# Designing a minibinder for ribosomal protein bS6

The target is small ribosomal subunit protein bS6 from Verrucomicrobiota: MKRYEGLFILNGSITKEDTIKEVIEKITQEIIAVGGRVETIQKMDKRPFARVANKKHTSGYYVNFVFECQPTVLANLRNKFAFDEQIFRIIFTCASKKSLAVANEEKQKQ

The starting design is a 90-residue minibinder: SNLFLEIFEFAMAGELSDEDPDELADELARDLAKEGIEVDVTALKRFARTMARIKGKGPLMMFVPRENGIITITVELNSGESYEFQIPVN

A model of the two together, with the target as the first chain:
């Protein structure tokens, strides 16, 4: 199990908050289905892309997931959403191990 | 956090844009310098040129947090083909 951040950029054409909530729940359930665990969900609202590359896609709704899973299932997660029209792009980032190391050192110093 | 978002949006522009990838990399380097972040422009250009060639396949991207002044980006295509980029920062 490793800790990741997954930045999900949802289609900017989505206007209904209930649709955003349904997509967030869908992503959560797929993480659970591959044996992962969601730690945190960070809604970052609709944002214009800083570097507009395509006039059809000028903005997106950004949601960051902090979660744990086996590294080997990340491709399965991404493939699960590859053809989902509601999810425009996904980026995974290895969550910093320094946060855990600092917390462990603080406990040891007690 | 803002650094990874800027690099991601740069990668997305490189993947989706007809713009010169070298110009996109120079723009990112200038914007980061305004924030006090110095990046290896040559490494950015290699990344941008590769992203411009990899069109329309929605790659799996993994960003590794900065270690020893280097950000590592791995890109895996649906074909199973993969690339690795090391971008010195500072």
């Amino acid at each position: 199990m490793k800790r990741y951040e997954g930045l999900f950029i949802l289609n900017g054409s989505i206007t209904k908050e209930d649709t955003i909530k349904e997509v967030i729940e869908k992503i959560t359930q797929e993480i659970i289905a591959v044996g992962g665990r969601v730690e945190t969900i960070q809604k970052m609202d609709k944002r214009p892309f800083a570097r507009v590359a395509n006039k059809k896609h000028t903005s997106g709704y950004y949601v960051n997931f902090v979660f744990e899973c086996q590294p080997t299932v990340l491709a399965n997660l991404r493939n699960k959403f590859a053809f989902d029209e509601q999810i425009f792009r996904i980026i995974f980032t290895c969550a910093s191990k320094k946060s855990l190391a600092v917390a462990n050192e603080e406990k040891q110093k007690q | 956090s803002n650094l990874f978002l800027e690099i991601f949006e740069f990668a997305m522009a490189g993947e989706l844009s007809d713009e010169d990838p070298d110009e996109l990399a120079d723009e990112l380097a200038r914007d980061l310098a305004k924030e006090g972040i110095e990046v290896d422009v040559t490494a950015l250009k290699r990344f941008a040129r590769t992203m411009a060639r990899i069109k329309g396949k929605g790659p799996l991207m993994m960003f590794v947090p900065r270690e020893n002044g280097i950000i590592t980006i791995t890109v895996e295509l649906n074909s199973g083909e993969s690339y690795e980029f090391q971008i010195p920062v500072n």

The site lies largely on the target's strands and neighboring loops. The binder's first helix lays F8 and M12 against a hydrophobic patch formed by target L7, I9, F49 and I91, while its E15 forms a salt bridge with target R89. Its second helix meets target R51, and its first strand, including L60 to F63, pairs with the target strand around F92.

All structures and outcomes here come from computational predictions of the interface, and none has been measured.

## The first helix and the paired strand

What happens when F8M/F63L replaces two of the binder's aromatic rings with aliphatic side chains?

Result: Predicted binding is about the same, and the starting design stays. Methionine at position 8 keeps target I9 and I91 but gives up L7 and R89. Leucine at 63 still rests on target I91 and keeps a backbone hydrogen bond with F92. Smaller hydrophobic groups seem adequate here.

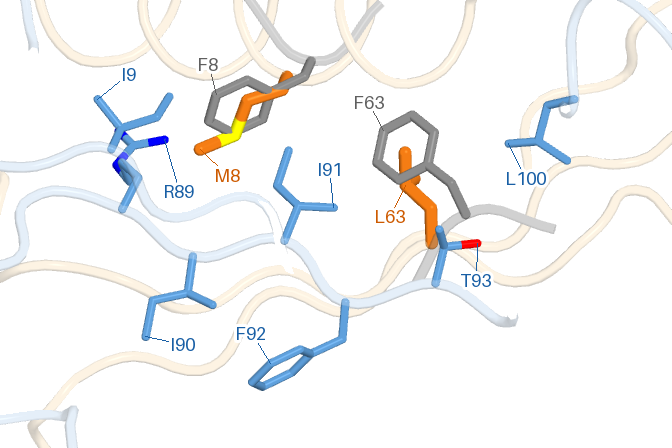
F8M/F63L near target I9, I91 and F92, with old side chains in gray, new ones in orange and target residues in blue. Throughout, dashed lines are the polar contacts of just the one model drawn; the text follows the consensus of the predictions, so the two can differ.

Does it matter if L5Q puts a polar amide on the first helix?

Result: The candidate is neither a better nor a poorer predicted binder. Binder L5 leans on target Y62, whereas glutamine only grazes Y62 and R47. Binder L28 also loses its contact with target R51. Neither contact appears to contribute much in this pose.

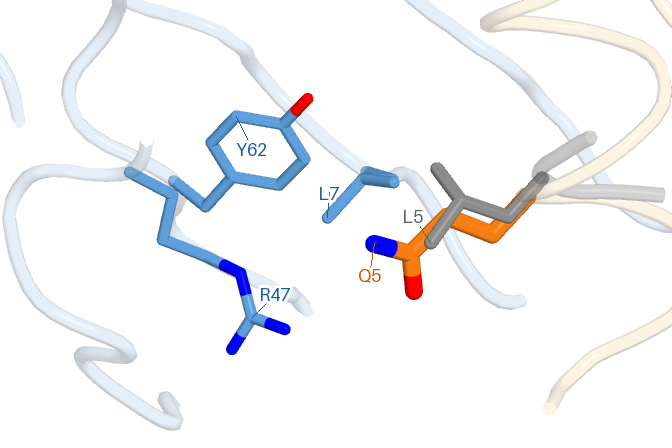
L5Q beside target L7, R47 and Y62.

## The loops and the face toward target R51

In the loop before the binder's first strand, what does K57R do?

Result: It leaves predicted binding essentially unchanged and is not kept. The lysine has no stable partner, while arginine hydrogen-bonds to the backbone of target F81, A82, D84 and I87. A guanidinium group suits backbone carbonyls, but the new bonds may only replace those already made with water.

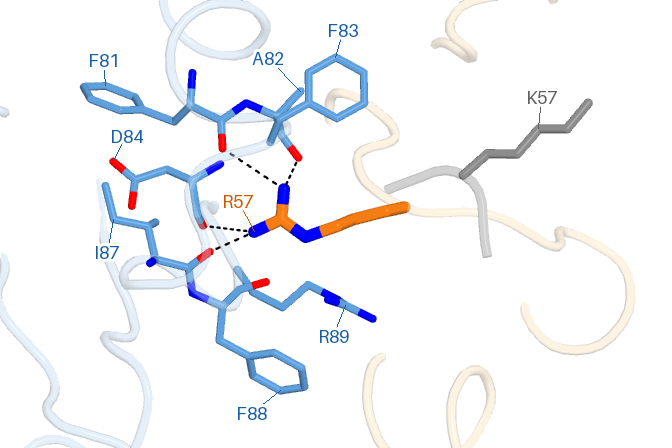
K57R with target F81, A82, D84 and I87.

How does the binder respond to E15Y/S17I, at the end of its first helix and in the following loop?

Result: The pair is predicted to weaken binding greatly. Before, binder E15 pairs with target R89, and binder S17 just brushes target A53. Afterwards there is no reliable pose from which to read contacts. Removing the charge partner of R89 is a plausible cause, but the two edits cannot be separated.

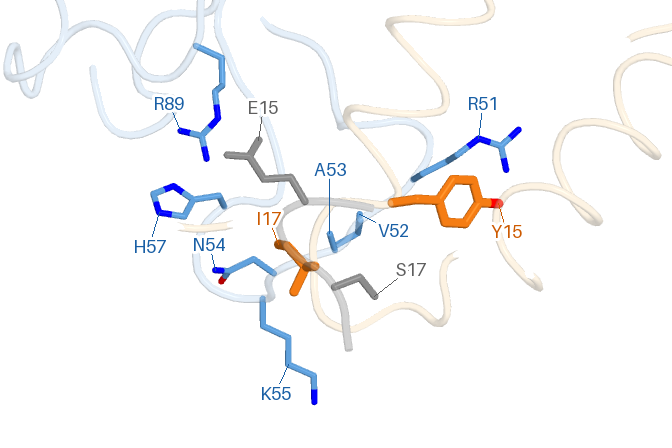
E15Y/S17I laid onto the earlier design's pose, near target A53, N54 and R89.

Can R66H, in the loop after the first strand, make a difference?

Result: Predicted binding holds level, so the starting design remains. Neither side chain touches the target consistently. The strand adjusts a little, with binder M62 gaining a backbone pairing to target F92 as binder F63 loses one, apparently an even exchange.

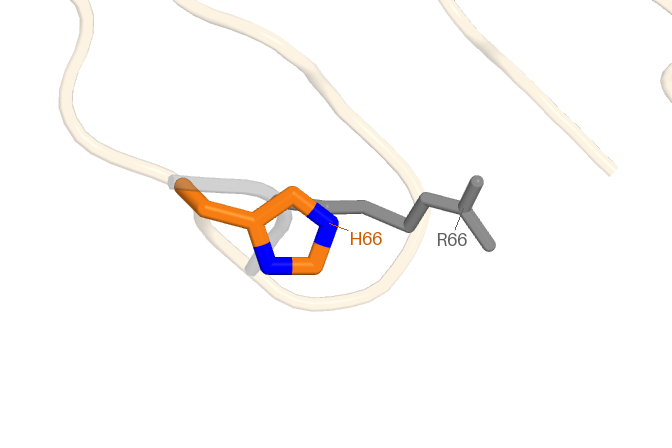
R66H, with the old binder laid onto the new pose and no target residue close enough to draw.

Binder A13 and L28, one on each of the first two helices, both touch target R51. What follows from A13G/L28F?

Result: This candidate is a better predicted binder and becomes the best design so far. Glycine only skims target R51 and V52, while phenylalanine keeps the R51 contact. Binder F10 now reaches R51 too, and binder E19 meets target A53. Aromatic rings pack well against arginine, and losing a methyl group may make room, though neither edit is tested alone.

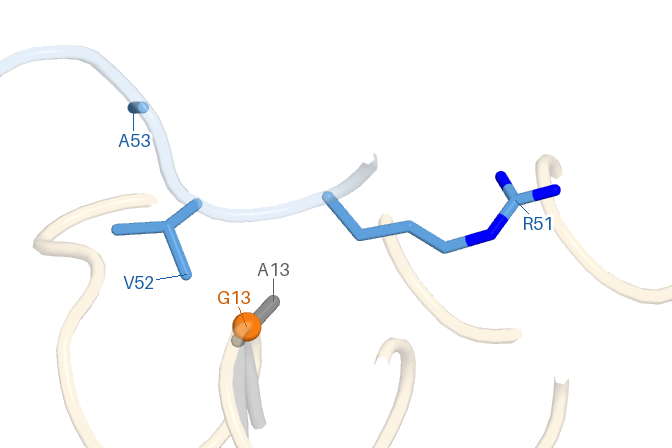
A13G next to target R51, V52 and A53.

## The strand and its approach

With A13G/L28F carried forward, what does P59E do just ahead of the binder's strand?

Result: Predicted binding weakens sharply, and the complex no longer has a dependable pose. The proline makes only faint contact with target R89 and I90, so lost packing explains little. Its ring restricts the backbone and may help aim the strand at the target, something glutamate cannot do.

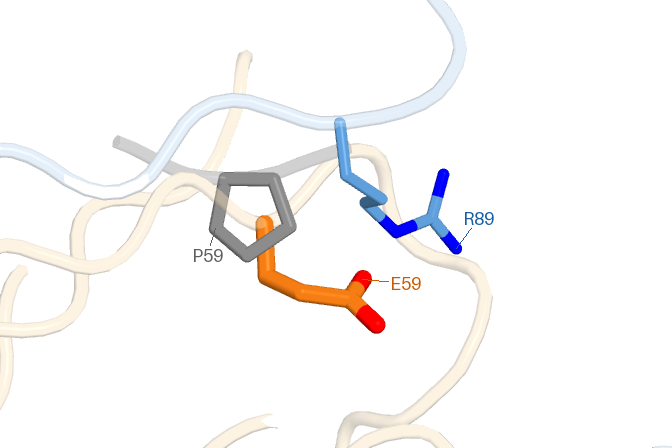
P59E near target R89.

And what of F63N, which trades a ring on that strand for a small polar side chain?

Result: The edit is predicted to strengthen binding greatly, making this the best design so far. Binder F63 lies on target I91 and pairs through its backbone with F92. Asparagine instead hydrogen-bonds to target T93 and the backbone of C94, and also packs against C94.

The pose shifts, with binder L60 and M62 now making the backbone bonds to target F92. Binder F4 gains target I91 and T93, binder L5 reaches target N104, and binder F10 leaves target R51. An amide can make side-chain hydrogen bonds that phenylalanine and leucine cannot, which may favor this alignment.

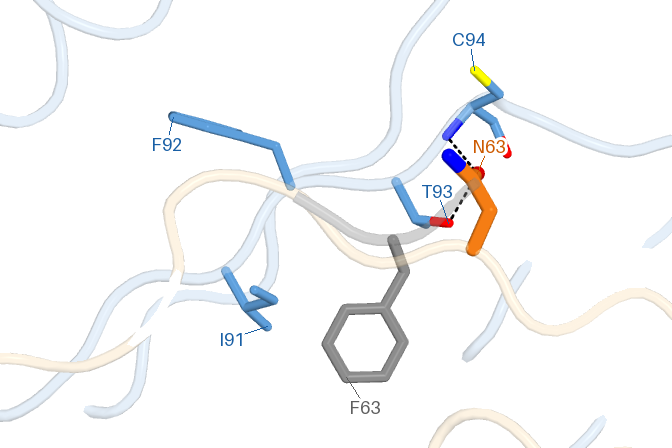
F63N alongside target I91, F92, T93 and C94.

In this new pose, how does L60Y fare at the start of the strand?

Result: It gives a much poorer predicted binder. Leucine nestles among target L74, A75, R78 and F92 while pairing with the F92 backbone. Tyrosine ends up against target R89 instead, and binder K57 and G58 lose their backbone bonds to target R78. New contacts from binder L16 and S17 do not compensate. The pocket probably cannot take a larger ring with a polar tip.

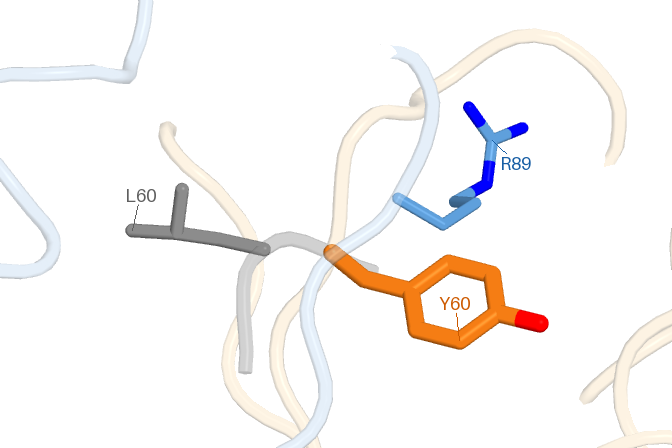
L60Y and target R89, with the old binder laid onto the new pose.

What if G58W/M61V enlarges a loop residue and shortens a strand residue?

Result: Binding is predicted to weaken. Tryptophan retains the glycine's backbone bond to target R78 and adds contacts with R89 and I90. Valine still touches target F92 but loses the methionine's contact with target Y4. Binder K57 also loses its backbone bonds to target R78 and R89. Either a crowded loop or the shorter side chain could be responsible.

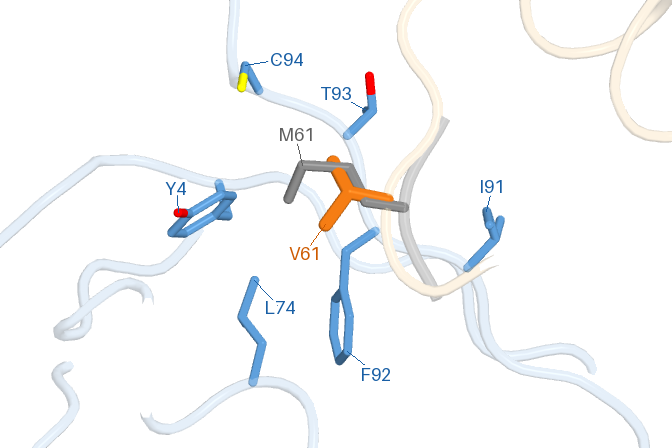
M61V near target Y4 and F92.

## The helix face and the rim

Two glutamates sit toward opposite ends of the binder's first helix. What is the effect of E6Q/E15I?

Result: The candidate is a poorer predicted binder than the best design so far. Binder E6 forms a salt bridge with target K107, as binder E15 does with R89, and the neutral replacements hardly touch those partners. Binder K57 now sits close to the like-charged target R89. Lost charge pairing is a likely explanation, though each edit's share is unknown.

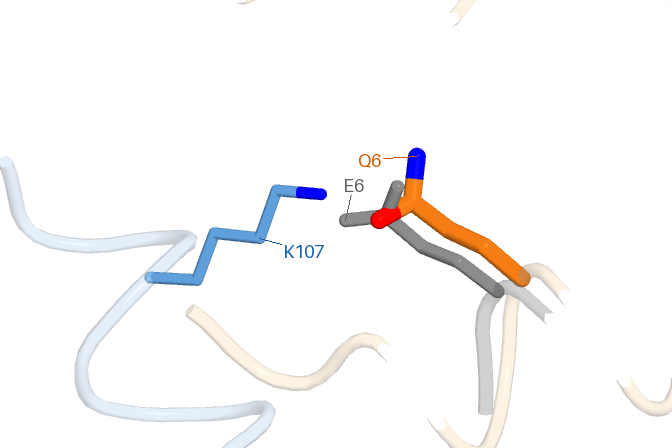
E6Q beside target K107.

What does N78W bring to a binder loop at the rim?

Result: There is no real change in predicted binding, and the edit is set aside. Binder N78 hydrogen-bonds to target R78 and N79, whereas tryptophan lightly brushes target A75 and N79. Those bonds seem dispensable, perhaps because water can replace them.

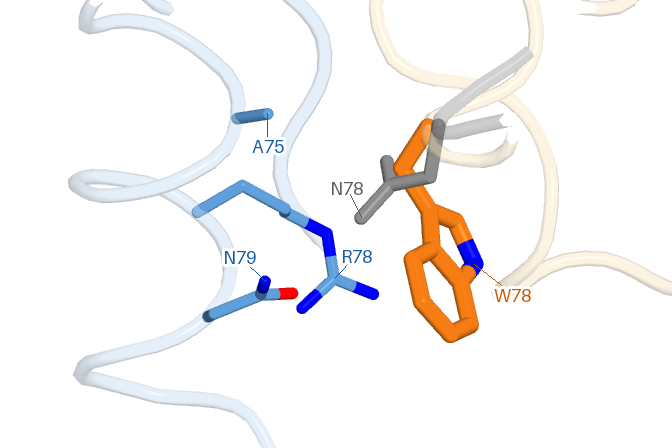
N78W with target A75, R78 and N79.

Back on the first helix, what comes of F8P/E15K?

Result: Together they are predicted to weaken binding severely. Binder F8 covers target L7, I9, R89 and I91, and binder E15 pairs with R89, but neither replacement holds a contact. The pose moves, and binder F4 loses target I91, T93 and L100. Proline tends to break helices and lysine should repel R89, so both edits are suspects.

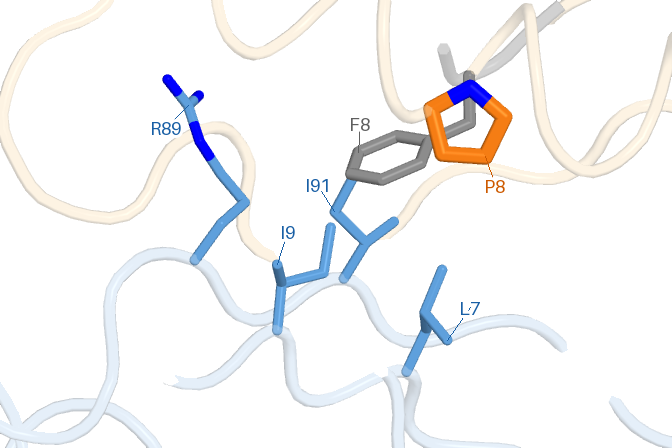
F8P facing target L7, I9, R89 and I91.

How does F4Y/L60Y behave, with one tyrosine on the helix and another on the strand?

Result: This is a far poorer predicted binder. The phenylalanine rests on target I91, T93 and L100, while its replacement only grazes the first two. At binder position 60, tyrosine again leaves the pocket for target R89. The pose shifts, breaking the salt bridges from binder E6 and E9 to target K107 and R47. Since L60Y alone does great harm, we learn little about F4Y.

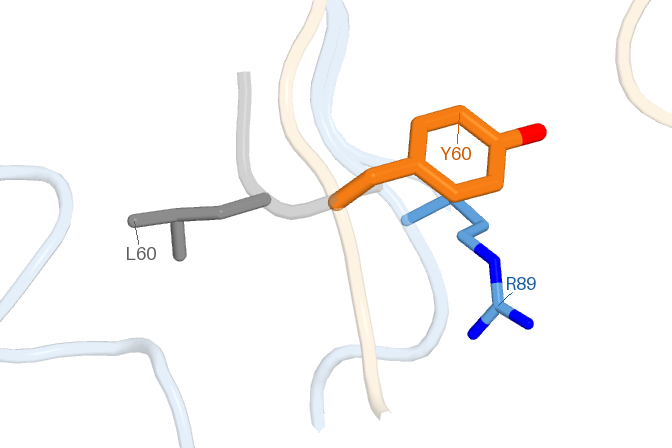
L60Y by target R89, with the old binder laid onto this candidate's pose.

What happens with L5V/M12Q, two turns apart on the first helix?

Result: Predicted binding drops steeply. Binder L5 touches target N104, whereas valine only skims target R47 and Y62. Binder M12 packs against target I9, F49 and R89, contacts that glutamine barely maintains. A polar amide suits that largely hydrophobic patch poorly, and valine is a weak helix former, so either may contribute.

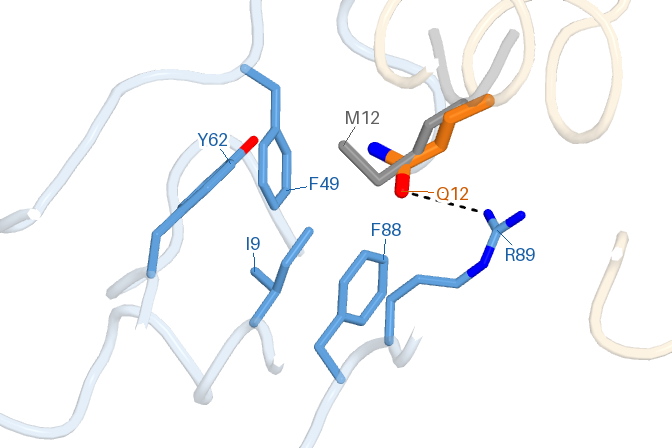
M12Q among target I9, F49, F88 and R89.

What does E6N do on its own, opposite target K107?

Result: It is predicted to weaken binding. The salt bridge to K107 becomes a neutral hydrogen bond, and binder E9 stops packing on target Y62. This fits the earlier candidate containing E6Q and suggests that the negative charge matters.

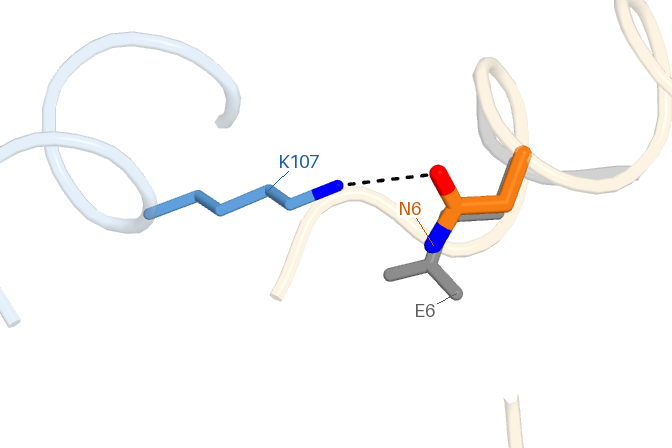
E6N and target K107.

At the rim again, what does N78H do?

Result: Predicted binding stays about level, and the edit is not adopted. Histidine exchanges the asparagine's hydrogen bonds to target R78 and N79 for packing against A75 and N79. As with tryptophan, the position appears tolerant.

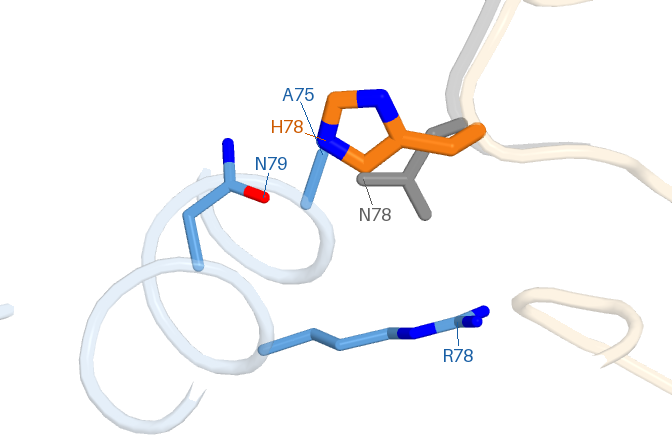
N78H near target A75, R78 and N79.

And what if F8Y adds a hydroxyl to the ring in the middle of the first helix?

Result: The candidate is a comparable predicted binder and is not kept. Of the four target residues that phenylalanine touches, tyrosine holds only I91. Methionine also kept I91, so a sizeable side chain covering that residue may be enough.

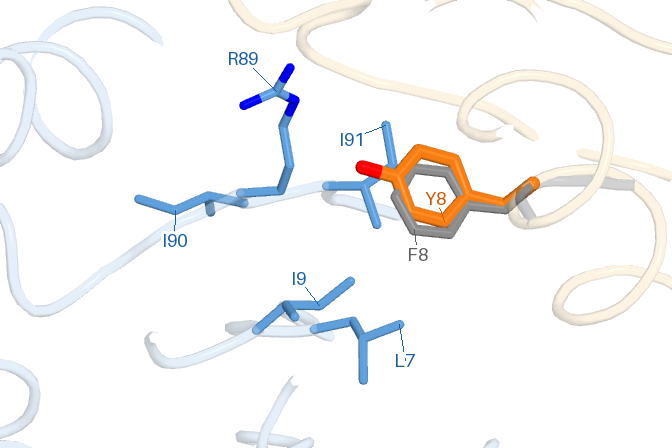
F8Y with target L7, I9, R89 and I91.

## What the target wants

The best design overall carries A13G/L28F/F63N and is a far better predicted binder than the start, with a confidently modelled interface: SNLFLEIFEFAMGGELSDEDPDELADEFARDLAKEGIEVDVTALKRFARTMARIKGKGPLMMNVPRENGIITITVELNSGESYEFQIPVN

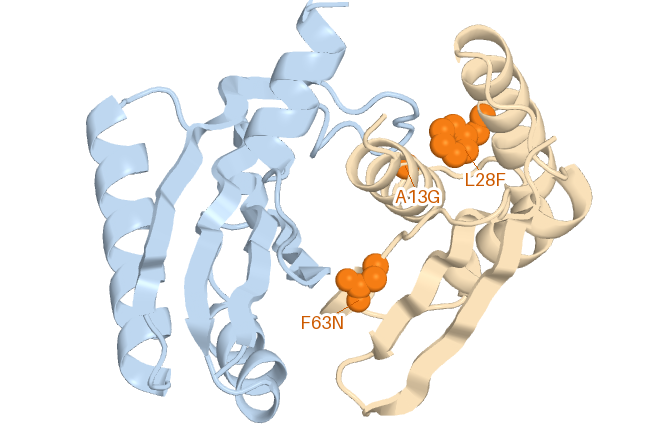
The whole final complex, with the target in pale blue, the binder in pale orange and side chains that differ from the start as orange spheres.

The predictions favor a binder strand paired with target F92. It works best with leucine at position 60, in the pocket beside target L74 and A75, and asparagine at 63, hydrogen-bonding to target T93 and C94. Proline at 59 is favored on the approach, and G58 and M61 are safest retained.

On the first helix, they favor hydrophobic side chains at binder positions 4, 8 and 12, with some latitude at 8. These are flanked by glutamates at 6 and 15, facing target K107 and R89. The evidence for 4, 12 and 15 comes only from paired edits, as does the support for binder G13 and F28 near target R51. Binder positions 66 and 78 accept the replacements tried.

The predictions argue against tyrosine at binder position 60, glutamate at 59 and a neutral residue at 6. Less directly, they also disfavor proline within the first helix, a polar group at 12 and loss of the acid at 15.